An aspartate at the end of a helix, just ahead of a two-glycine turn, is the most distinctive residue of this site on a DUF3151 domain-containing protein from Corynebacterium. The binder is an antibody Fv. Its heavy- and light-chain residues are marked HC and LC and numbered sequentially along each chain, and unmarked residue numbers belong to the target. All structures and binding effects here are computed, not observed.

Target: MEFKDMMAPPPVQLPDDPAAGKDLLNDDTALTHPDSPSVWAARARRELDGGDVLVAYAYARTGYHRSLDRLRANGWKGWGPVPYSHEPNRGVLESIAMLALTSQAIGDNAEYDRCRQMLSDADPAAAEKLL

Starting design: VH: EVQLVQSGAEVKKPGASVKVSCKASGYISKSSKAYWVRQAPGQGLEWIGEIYPVSDVTNFNEKFKSRATLTVDTSTSTAYLELSSLRSEDTAVYYCARLKRNTYWGQGTLVTVSS VL: DIQMTQSPSSLSASVGDRVTITCKASQNVRFLVAWFQQKPGKAPKGLIRSTDILLSGVPSRFSGSGSGTDFTLTISSLQPEDFATYYCQQNWSFPKTFGQGTKVEIK

Backbone model:
């Protein structure tokens, strides 16, 4: 008998984002810390705000990929909580949110639905706040 | 260069509806977000809402959500704002804007709601 | 709703002056602040987005700075065509609220 929901993994607590404390939008920050989900989420948000939806999508996709890298390196099992209240997790959640929002902006509703669900599974309150 | 041309001024009675059009002359990408802002006489700017034409996703100022409809006809490059249940405080100039690297603004449409 | 408060509400300046307008958000809006110029009887014109990105066609005498809750628009050397009302806007959270405006008048 399997009790998947009763055996959820412990909440993920990432170490500090590689770009913590830096100007996330500075090109030198991105070149120094290309593995930072926060860097790519911020750049994606800037480009989405400016109406460059395809560039925003590309940055969000990069941030999403680097987010998966960090999650897997730190005990994430492909599911389970990633609390927004833990500040080092925020760049990951914001990258997933940016992929959702940019997917929606370009009309990829299937990808939006997938990312929204992933974000909600990680932190339902963050999904409401960030989307 | 893109120019946005809005429909002409409207005079309405309370309780009526108005539909303001905003047509882009020249090429504008289907991914170009459209948004609407209004300005009551002598007042500042108020954000109404936005629409992404490709996905039809809309986001509204909650103040207007129950009364406002945003649409885009991509075949004619025309955005529309419809505002129902008009009140005297809805008297304003209504501006459309399209966003793609730059912001392009329509000339504004005066809507007057008088008893 | 996030409130955006501009200071000053009006100012008088001479051609050539350095002009600074500030905008304070009631909550952290990250870097998502835009600035607009509006002349009487005209539509607004975008100047700056994302705090400090100058829009195409906007003269380099305009610049923006800030982060979080405190933002600044600077005109390094005021020109006759710069007498107008200026608005900030936050784009972090819906509704995307504007400041109340700052009128820049000729002295």
């Amino acid at each position: 008998m399997e009790f998947k929901d009763m055996m959820a993994p412990p909440p993920v607590q990432l170490p500090d984002d590689p770009a913590a404390g830096k100007d996330l939008l500075n090109d030198d920050t991105a070149l120094t810390h290309p593995d930072s989900p926060s860097v790519w989420a911020a750049r994606a948000r800037r480009e989405l705000d400016g109406g460059d939806v395809l560039v925003a999508y590309a940055y969000a996709r990069t941030g999403y990929h680097r987010s998966l890298d960090r999650l897997r390196a730190n005990g994430w099992k492909g599911w389970g909580p990633v609390p927004y209240s833990h500040e080092p997790n925020r760049g990951v959640l914001e990258s997933i949110a940016m992929l959702a929002l940019t997917s929606q902006a370009i009309g990829d509703n299937a990808e939006y639905d997938r990312c929204r669900q992933m974000l909600s599974d990680a932190d339902p309150a963050a999904a409401e706040k960030l989307l | 260069e893109v120019q946005l041309v809005q429909s002409g001024a409207e005079v309405k009675k309370p309780g009526a509806s108005v539909k303001v059009s905003c047509k882009a002359s020249g090429y504008i990408s289907k991914s170009s977000k459209a948004y609407w802002v209004r300005q009551a006489p002598g007042q500042g700017l108020e954000w109404i809402g936005e629409i992404y034409p490709v996905s039809d996703v809309t986001n509204f100022n909650e103040k207007f959500k129950s009364r406002a409809t945003l649409t885009v006809d991509t075949s004619t490059s025309t955005a529309y704002l419809e505002l129902s249940s008009l009140r005297s405080e809805d008297t304003a100039v209504y501006y459309c804007a399209r966003l793609k690297r730059n912001t392009y603004w329509g000339q504004g449409t005066l809507v007057t709601v008088s008893s | 709703d996030i409130q955006m408060t501009q200071s000053p509400s009006s100012l008088s300046a001479s051609v050539g002056d350095r002009v600074t307008i500030t905008c304070k958000a009631s909550q952290n809006v990250r870097f998502l602040v835009a600035w607009f110029q509006q002349k009487p009887g005209k539509a607004p014109k975008g100047l700056i987005r994302s705090t400090d990105i100058l829009l195409s066609g906007v003269p380099s005498r305009f610049s923006g700075s800030g982060s979080g809750t405190d933002f600044t628009l600077t005109i390094s050397s005021l020109q006759p065509e710069d007498f107008a009302t200026y608005y900030c806007q936050q784009n972090w959270s819906f509704p995307k609220t504007f400041g109340q405006g700052t009128k820049v008048e000729i002295k």

That aspartate is Asp49. At the start, the light chain covers it and the preceding helix, including Arg45 and Arg46. CDR-H3 lies over Gly50, Gly51 and Asp52, while CDR-H2 meets another helix at Gln104, Ala105 and Ile106. Each mutant carries one swap and is compared with the template, the best design so far.

What LC Asn91 to Ser does, basically, is boost predicted binding. In CDR-L3, the asparagine only grazes Arg45 and Asp49, whereas the serine hydrogen-bonds to Asp49, a role that LC Ser50 gives up. The shorter side chain probably places its donor better for the carboxylate. Across the interface, HC Tyr52 gains contact with Leu48 and Val53, and HC Ser55 bonds to the Ala105 backbone. This mutant becomes the template.

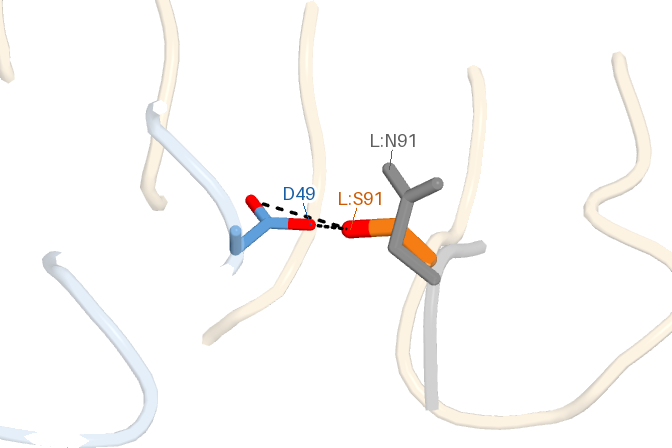
LC Asn91 to Ser beside Asp49, with the old side chain gray, the new one orange and target residues blue. Throughout, dashed lines are the polar contacts of just the one model drawn; the text follows the consensus of the predictions, so the two can differ.

In our computational screen, HC Ser55 to Gln is predicted to weaken binding sharply. This CDR-H2 serine hydrogen-bonds to the backbone of Gln104 and Ala105. Glutamine instead rests against Gln104 and bonds to Asn109, while HC Tyr52 leaves Leu48 and Val53, and HC Val54 leaves Ile106. The longer side chain seems to displace the loop from its close fit at the helix end. Serine stays.

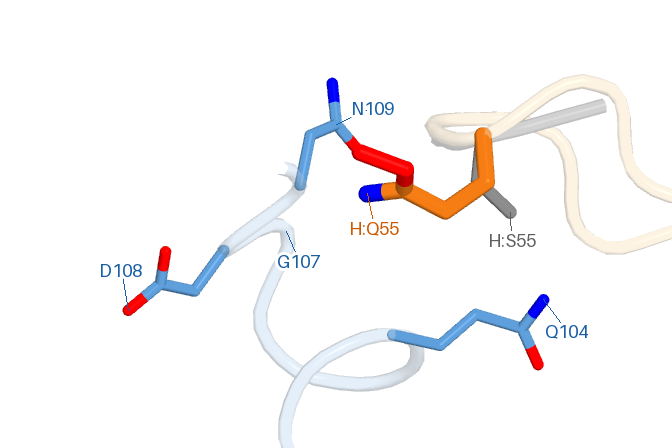
HC Ser55 to Gln near Gln104, Gly107, Asp108 and Asn109, with the old binder overlaid on the new pose.

The LC Ser50 to Asp variant is expected to leave this binder less able to bind the target. Both residues touch Arg46 from CDR-L2, but aspartate also brings a negative charge close to Asp49. Repulsion is the likely cost, and the heavy chain loses some packing at Val53 and Ile106. The swap is dropped.

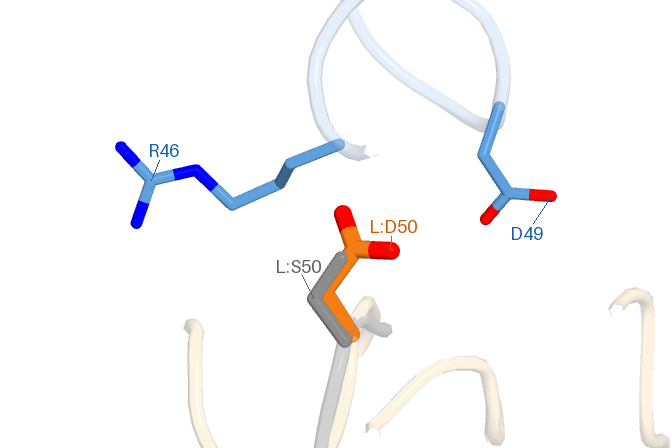
LC Ser50 to Asp beside Arg46 and Asp49.

What LC Phe31 to Ile does is greatly reduce predicted binding. The CDR-L1 ring lies against Leu25, Ala42 and Arg46. Isoleucine no longer reaches Ala42, and neighboring LC Leu32 loses Asp49. New salt bridges, from LC Arg49 to Glu47 and LC Lys96 to Asp49, do not compensate. This patch appears to need a broad, flat side chain, and phenylalanine remains.

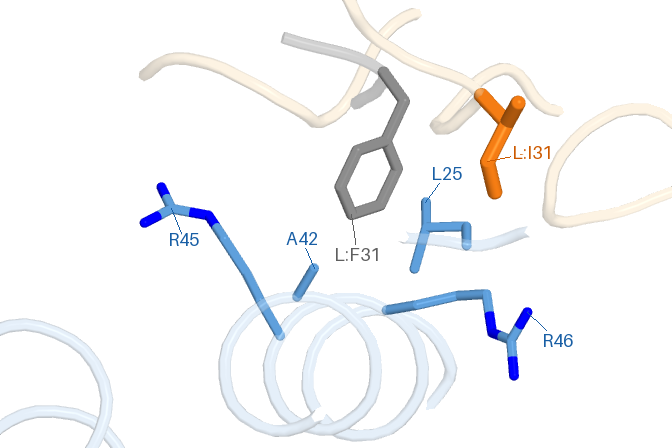
LC Phe31 to Ile among Leu25, Ala42, Arg45 and Arg46.

LC Trp92 to Tyr is predicted to leave binding about unchanged. Tyrosine preserves this CDR-L3 position's backbone hydrogen bond to Arg45 but loses the packing against it, and HC Val54 slips off Ile106. The larger ring's extra contact evidently adds little. The template keeps tryptophan.

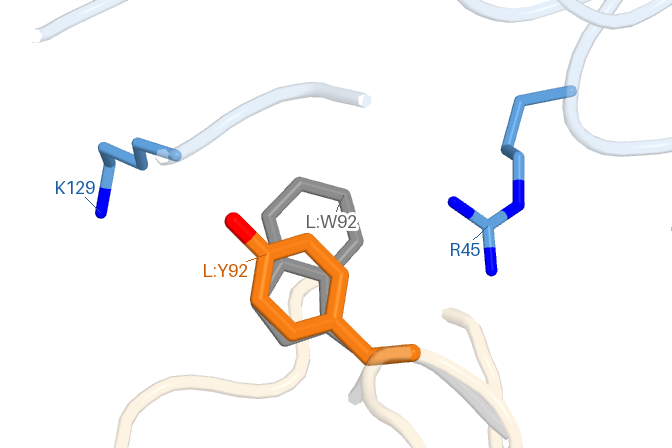
LC Trp92 to Tyr with Arg45 and Lys129.

The HC Leu99 to Gln variant is expected to leave this binder better able to bind the target. In CDR-H3, leucine touches Gly50 and Gly51, and glutamine only Gly50. However, HC Lys33 now hydrogen-bonds to the Asp49 backbone, and HC Arg101 settles against Asp52. A glycine turn exposes polar backbone, so a slim, polar neighbor may suit it better than a branched hydrocarbon. This mutant is the new template.

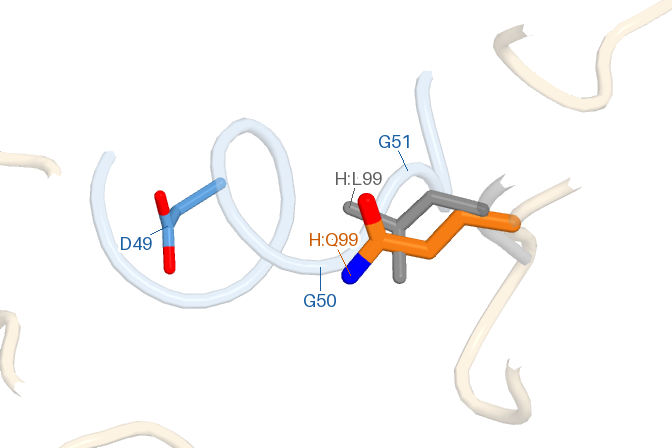
HC Leu99 to Gln beside Asp49, Gly50 and Gly51.

What HC Lys30 to Thr does, basically, is leave predicted binding as it was. Neither side chain makes a lasting target contact from this CDR-H1 position. LC Arg49 picks up a hydrogen bond to the Arg46 backbone, without evident benefit. Lysine stays.

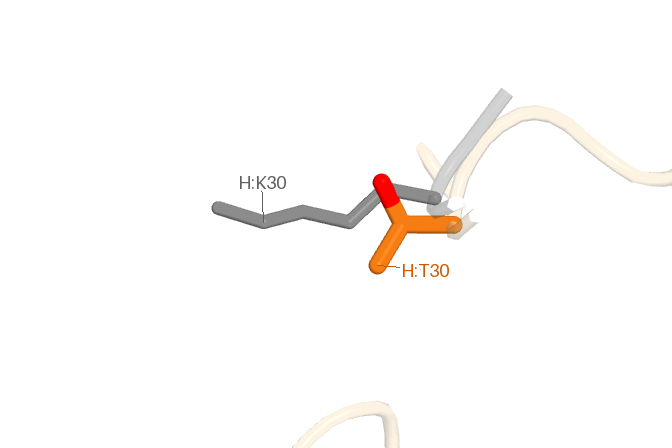
HC Lys30 to Thr, with no target residue close enough to draw.

Our screen predicts that HC Asp56 to Gly weakens binding. Neither residue holds a steady contact with the target, so the contacts offer no explanation. Glycine might loosen CDR-H2 between HC Ser55 and HC Val57, which both touch the target, but that is conjecture. The swap is not kept.

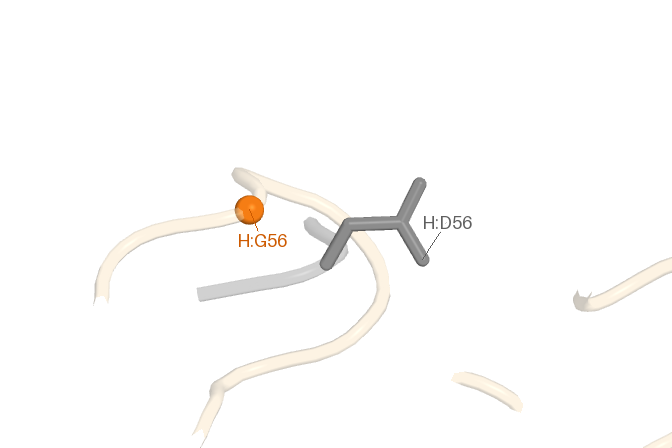
HC Asp56 to Gly, with no target residue close enough to draw.

The HC Val57 to Gln variant is expected to bind the target less well. Both side chains rest on Gln104, but in the mutant HC Val54 loses Ile106, HC Lys33 loses its bond to the Asp49 backbone, and HC Arg101 no longer packs against Asp52. Compact valine may help seat the heavy chain in a way that flexible glutamine cannot. Valine remains.

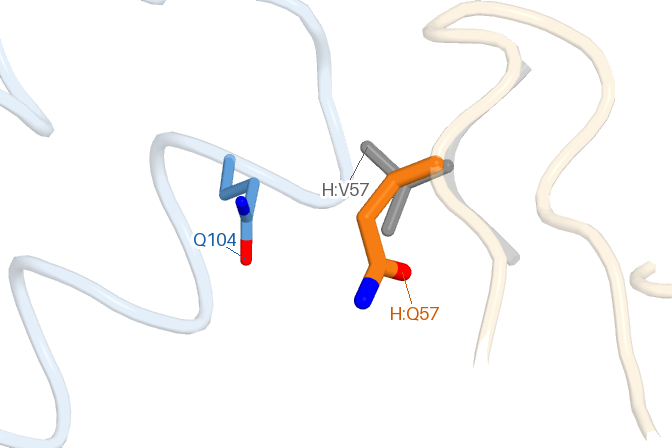
HC Val57 to Gln beside Gln104.

What HC Gln99 to Tyr does is cut predicted binding severely. Tyrosine covers both Gly50 and Gly51 and hydrogen-bonds to the Asp49 backbone. Yet HC Lys33 loses its own bond there, and CDR-H2 loses its hold on Ala105's backbone and on Ile106. The ring is probably too bulky for this spot, making local contacts at its neighbors' expense. Glutamine stays.

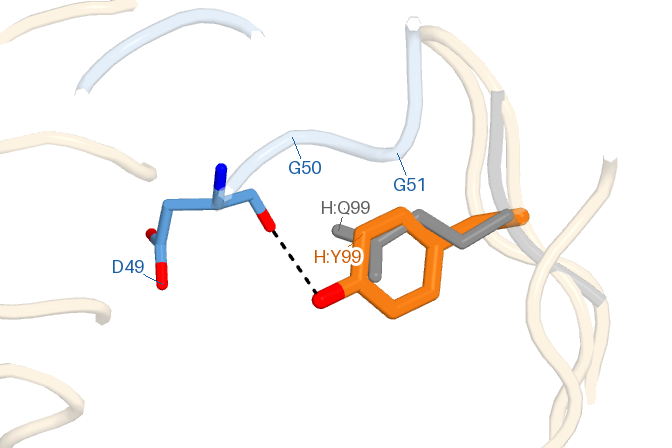
HC Gln99 to Tyr beside Asp49, Gly50 and Gly51.

In the screen, HC Ser31 to His is predicted to make little difference to binding. The CDR-H1 serine brushes Gly51 and Val53, and histidine brushes only Gly51. This edge position seems to have room for a ring but little for it to grip. The template is unchanged.

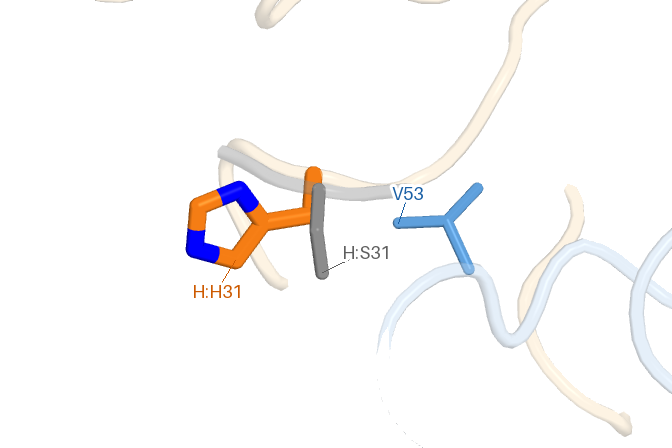
HC Ser31 to His near Val53.

LC Ser50 to Asp, now on the template carrying HC Gln99, is expected to leave the binder far less able to bind. The aspartate touches Arg46 and this time presses directly on Asp49. HC Gln99 takes over the Asp49 backbone bond from HC Lys33, and HC Val54 loses Ile106. Two losses on different templates support the inference that Asp49 repels an acid here, despite the adjacent arginine. Serine is retained.

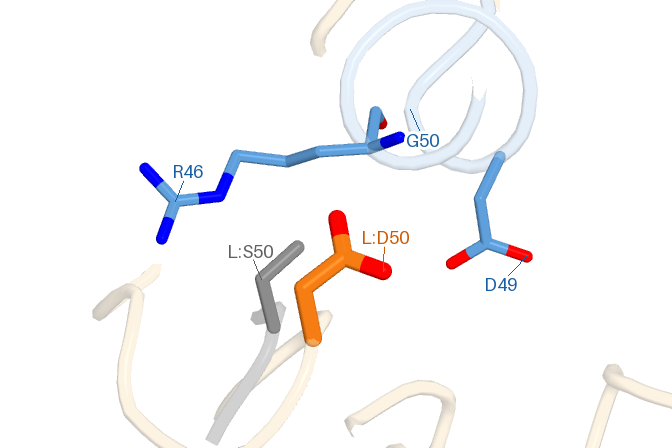
LC Ser50 to Asp beside Arg46, Asp49 and Gly50.

What HC Arg101 to Asn does, basically, is leave predicted binding where it was. The CDR-H3 arginine packs against Asp52 and forms a salt bridge with it, which asparagine replaces with a hydrogen bond. Both keep a backbone-to-backbone bond with Gly50. A neutral donor therefore seems sufficient, though arginine stays in the template.

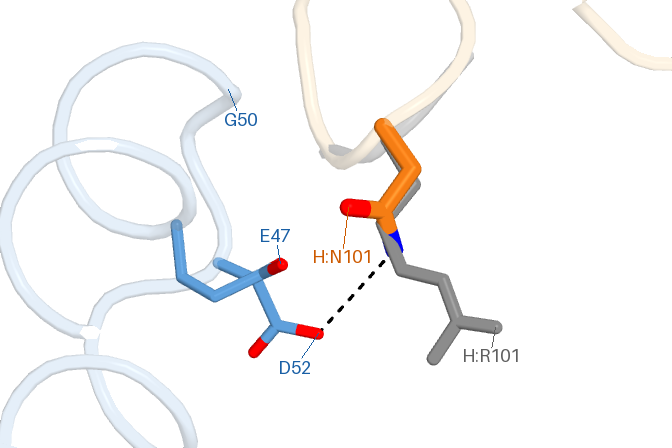
HC Arg101 to Asn with Glu47, Gly50 and Asp52.

In our computational screen, LC Arg30 to Glu is predicted to strengthen binding. Neither residue at this CDR-L1 position contacts the target steadily, and no contact changes elsewhere account for the gain. Reversing the charge could alter longer-range electrostatics or the loop's shape, but the cause is unresolved. This mutant becomes the template.

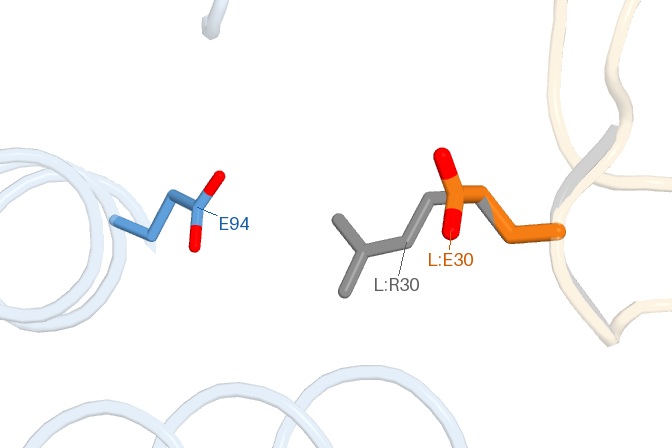
LC Arg30 to Glu near Glu94.

The HC Arg101 to Trp variant is expected to leave this binder much less able to bind the target. Like asparagine, tryptophan keeps the Gly50 backbone bond and hydrogen-bonds to Asp52, so losing the salt bridge is unlikely to be the whole cause. HC Lys33 also loses contact with Gly51. The rigid, bulky indole may fit poorly beside the turn. Arginine stays.

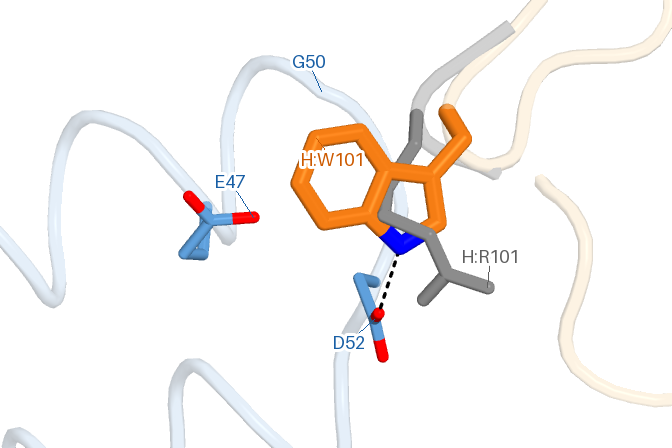
HC Arg101 to Trp with Glu47, Gly50 and Asp52.

The best design combines LC Asn91 to Ser, HC Leu99 to Gln and LC Arg30 to Glu. It is predicted to bind far better than the starting design, with a confidently modelled interface.

Final design: VH: EVQLVQSGAEVKKPGASVKVSCKASGYISKSSKAYWVRQAPGQGLEWIGEIYPVSDVTNFNEKFKSRATLTVDTSTSTAYLELSSLRSEDTAVYYCARQKRNTYWGQGTLVTVSS VL: DIQMTQSPSSLSASVGDRVTITCKASQNVEFLVAWFQQKPGKAPKGLIRSTDILLSGVPSRFSGSGSGTDFTLTISSLQPEDFATYYCQQSWSFPKTFGQGTKVEIK

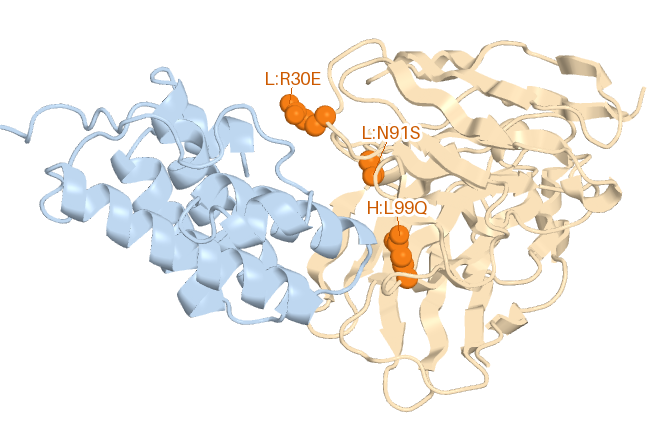
The final complex, with the target pale blue, the binder pale orange and side chains that differ from the start as orange spheres.

The predictions favor a binder that surrounds Asp49 with hydrogen-bond donors. In the final model, LC Ser91 and LC Lys96 meet its carboxylate, while HC Lys33 binds the backbone of Leu48 and Asp49. The glycine turn favors a slim, polar residue at HC 99, and either arginine or asparagine at HC 101 to pair with Asp52. The Leu25, Ala42 and Arg46 patch prefers the ring of LC Phe31, while LC 92 accepts tryptophan or tyrosine beside Arg45. At Gln104 through Ile106, the models favor compact HC Ser55 and HC Val57, with HC Tyr52 and HC Val54 supplying nonpolar packing. Glutamate at LC 30 and aspartate at HC 56 are preferred for reasons the contacts do not reveal.

The computed results argue against an acid at LC 50, large rings at HC 99 or HC 101, and lengthening HC 55 or HC 57 to glutamine.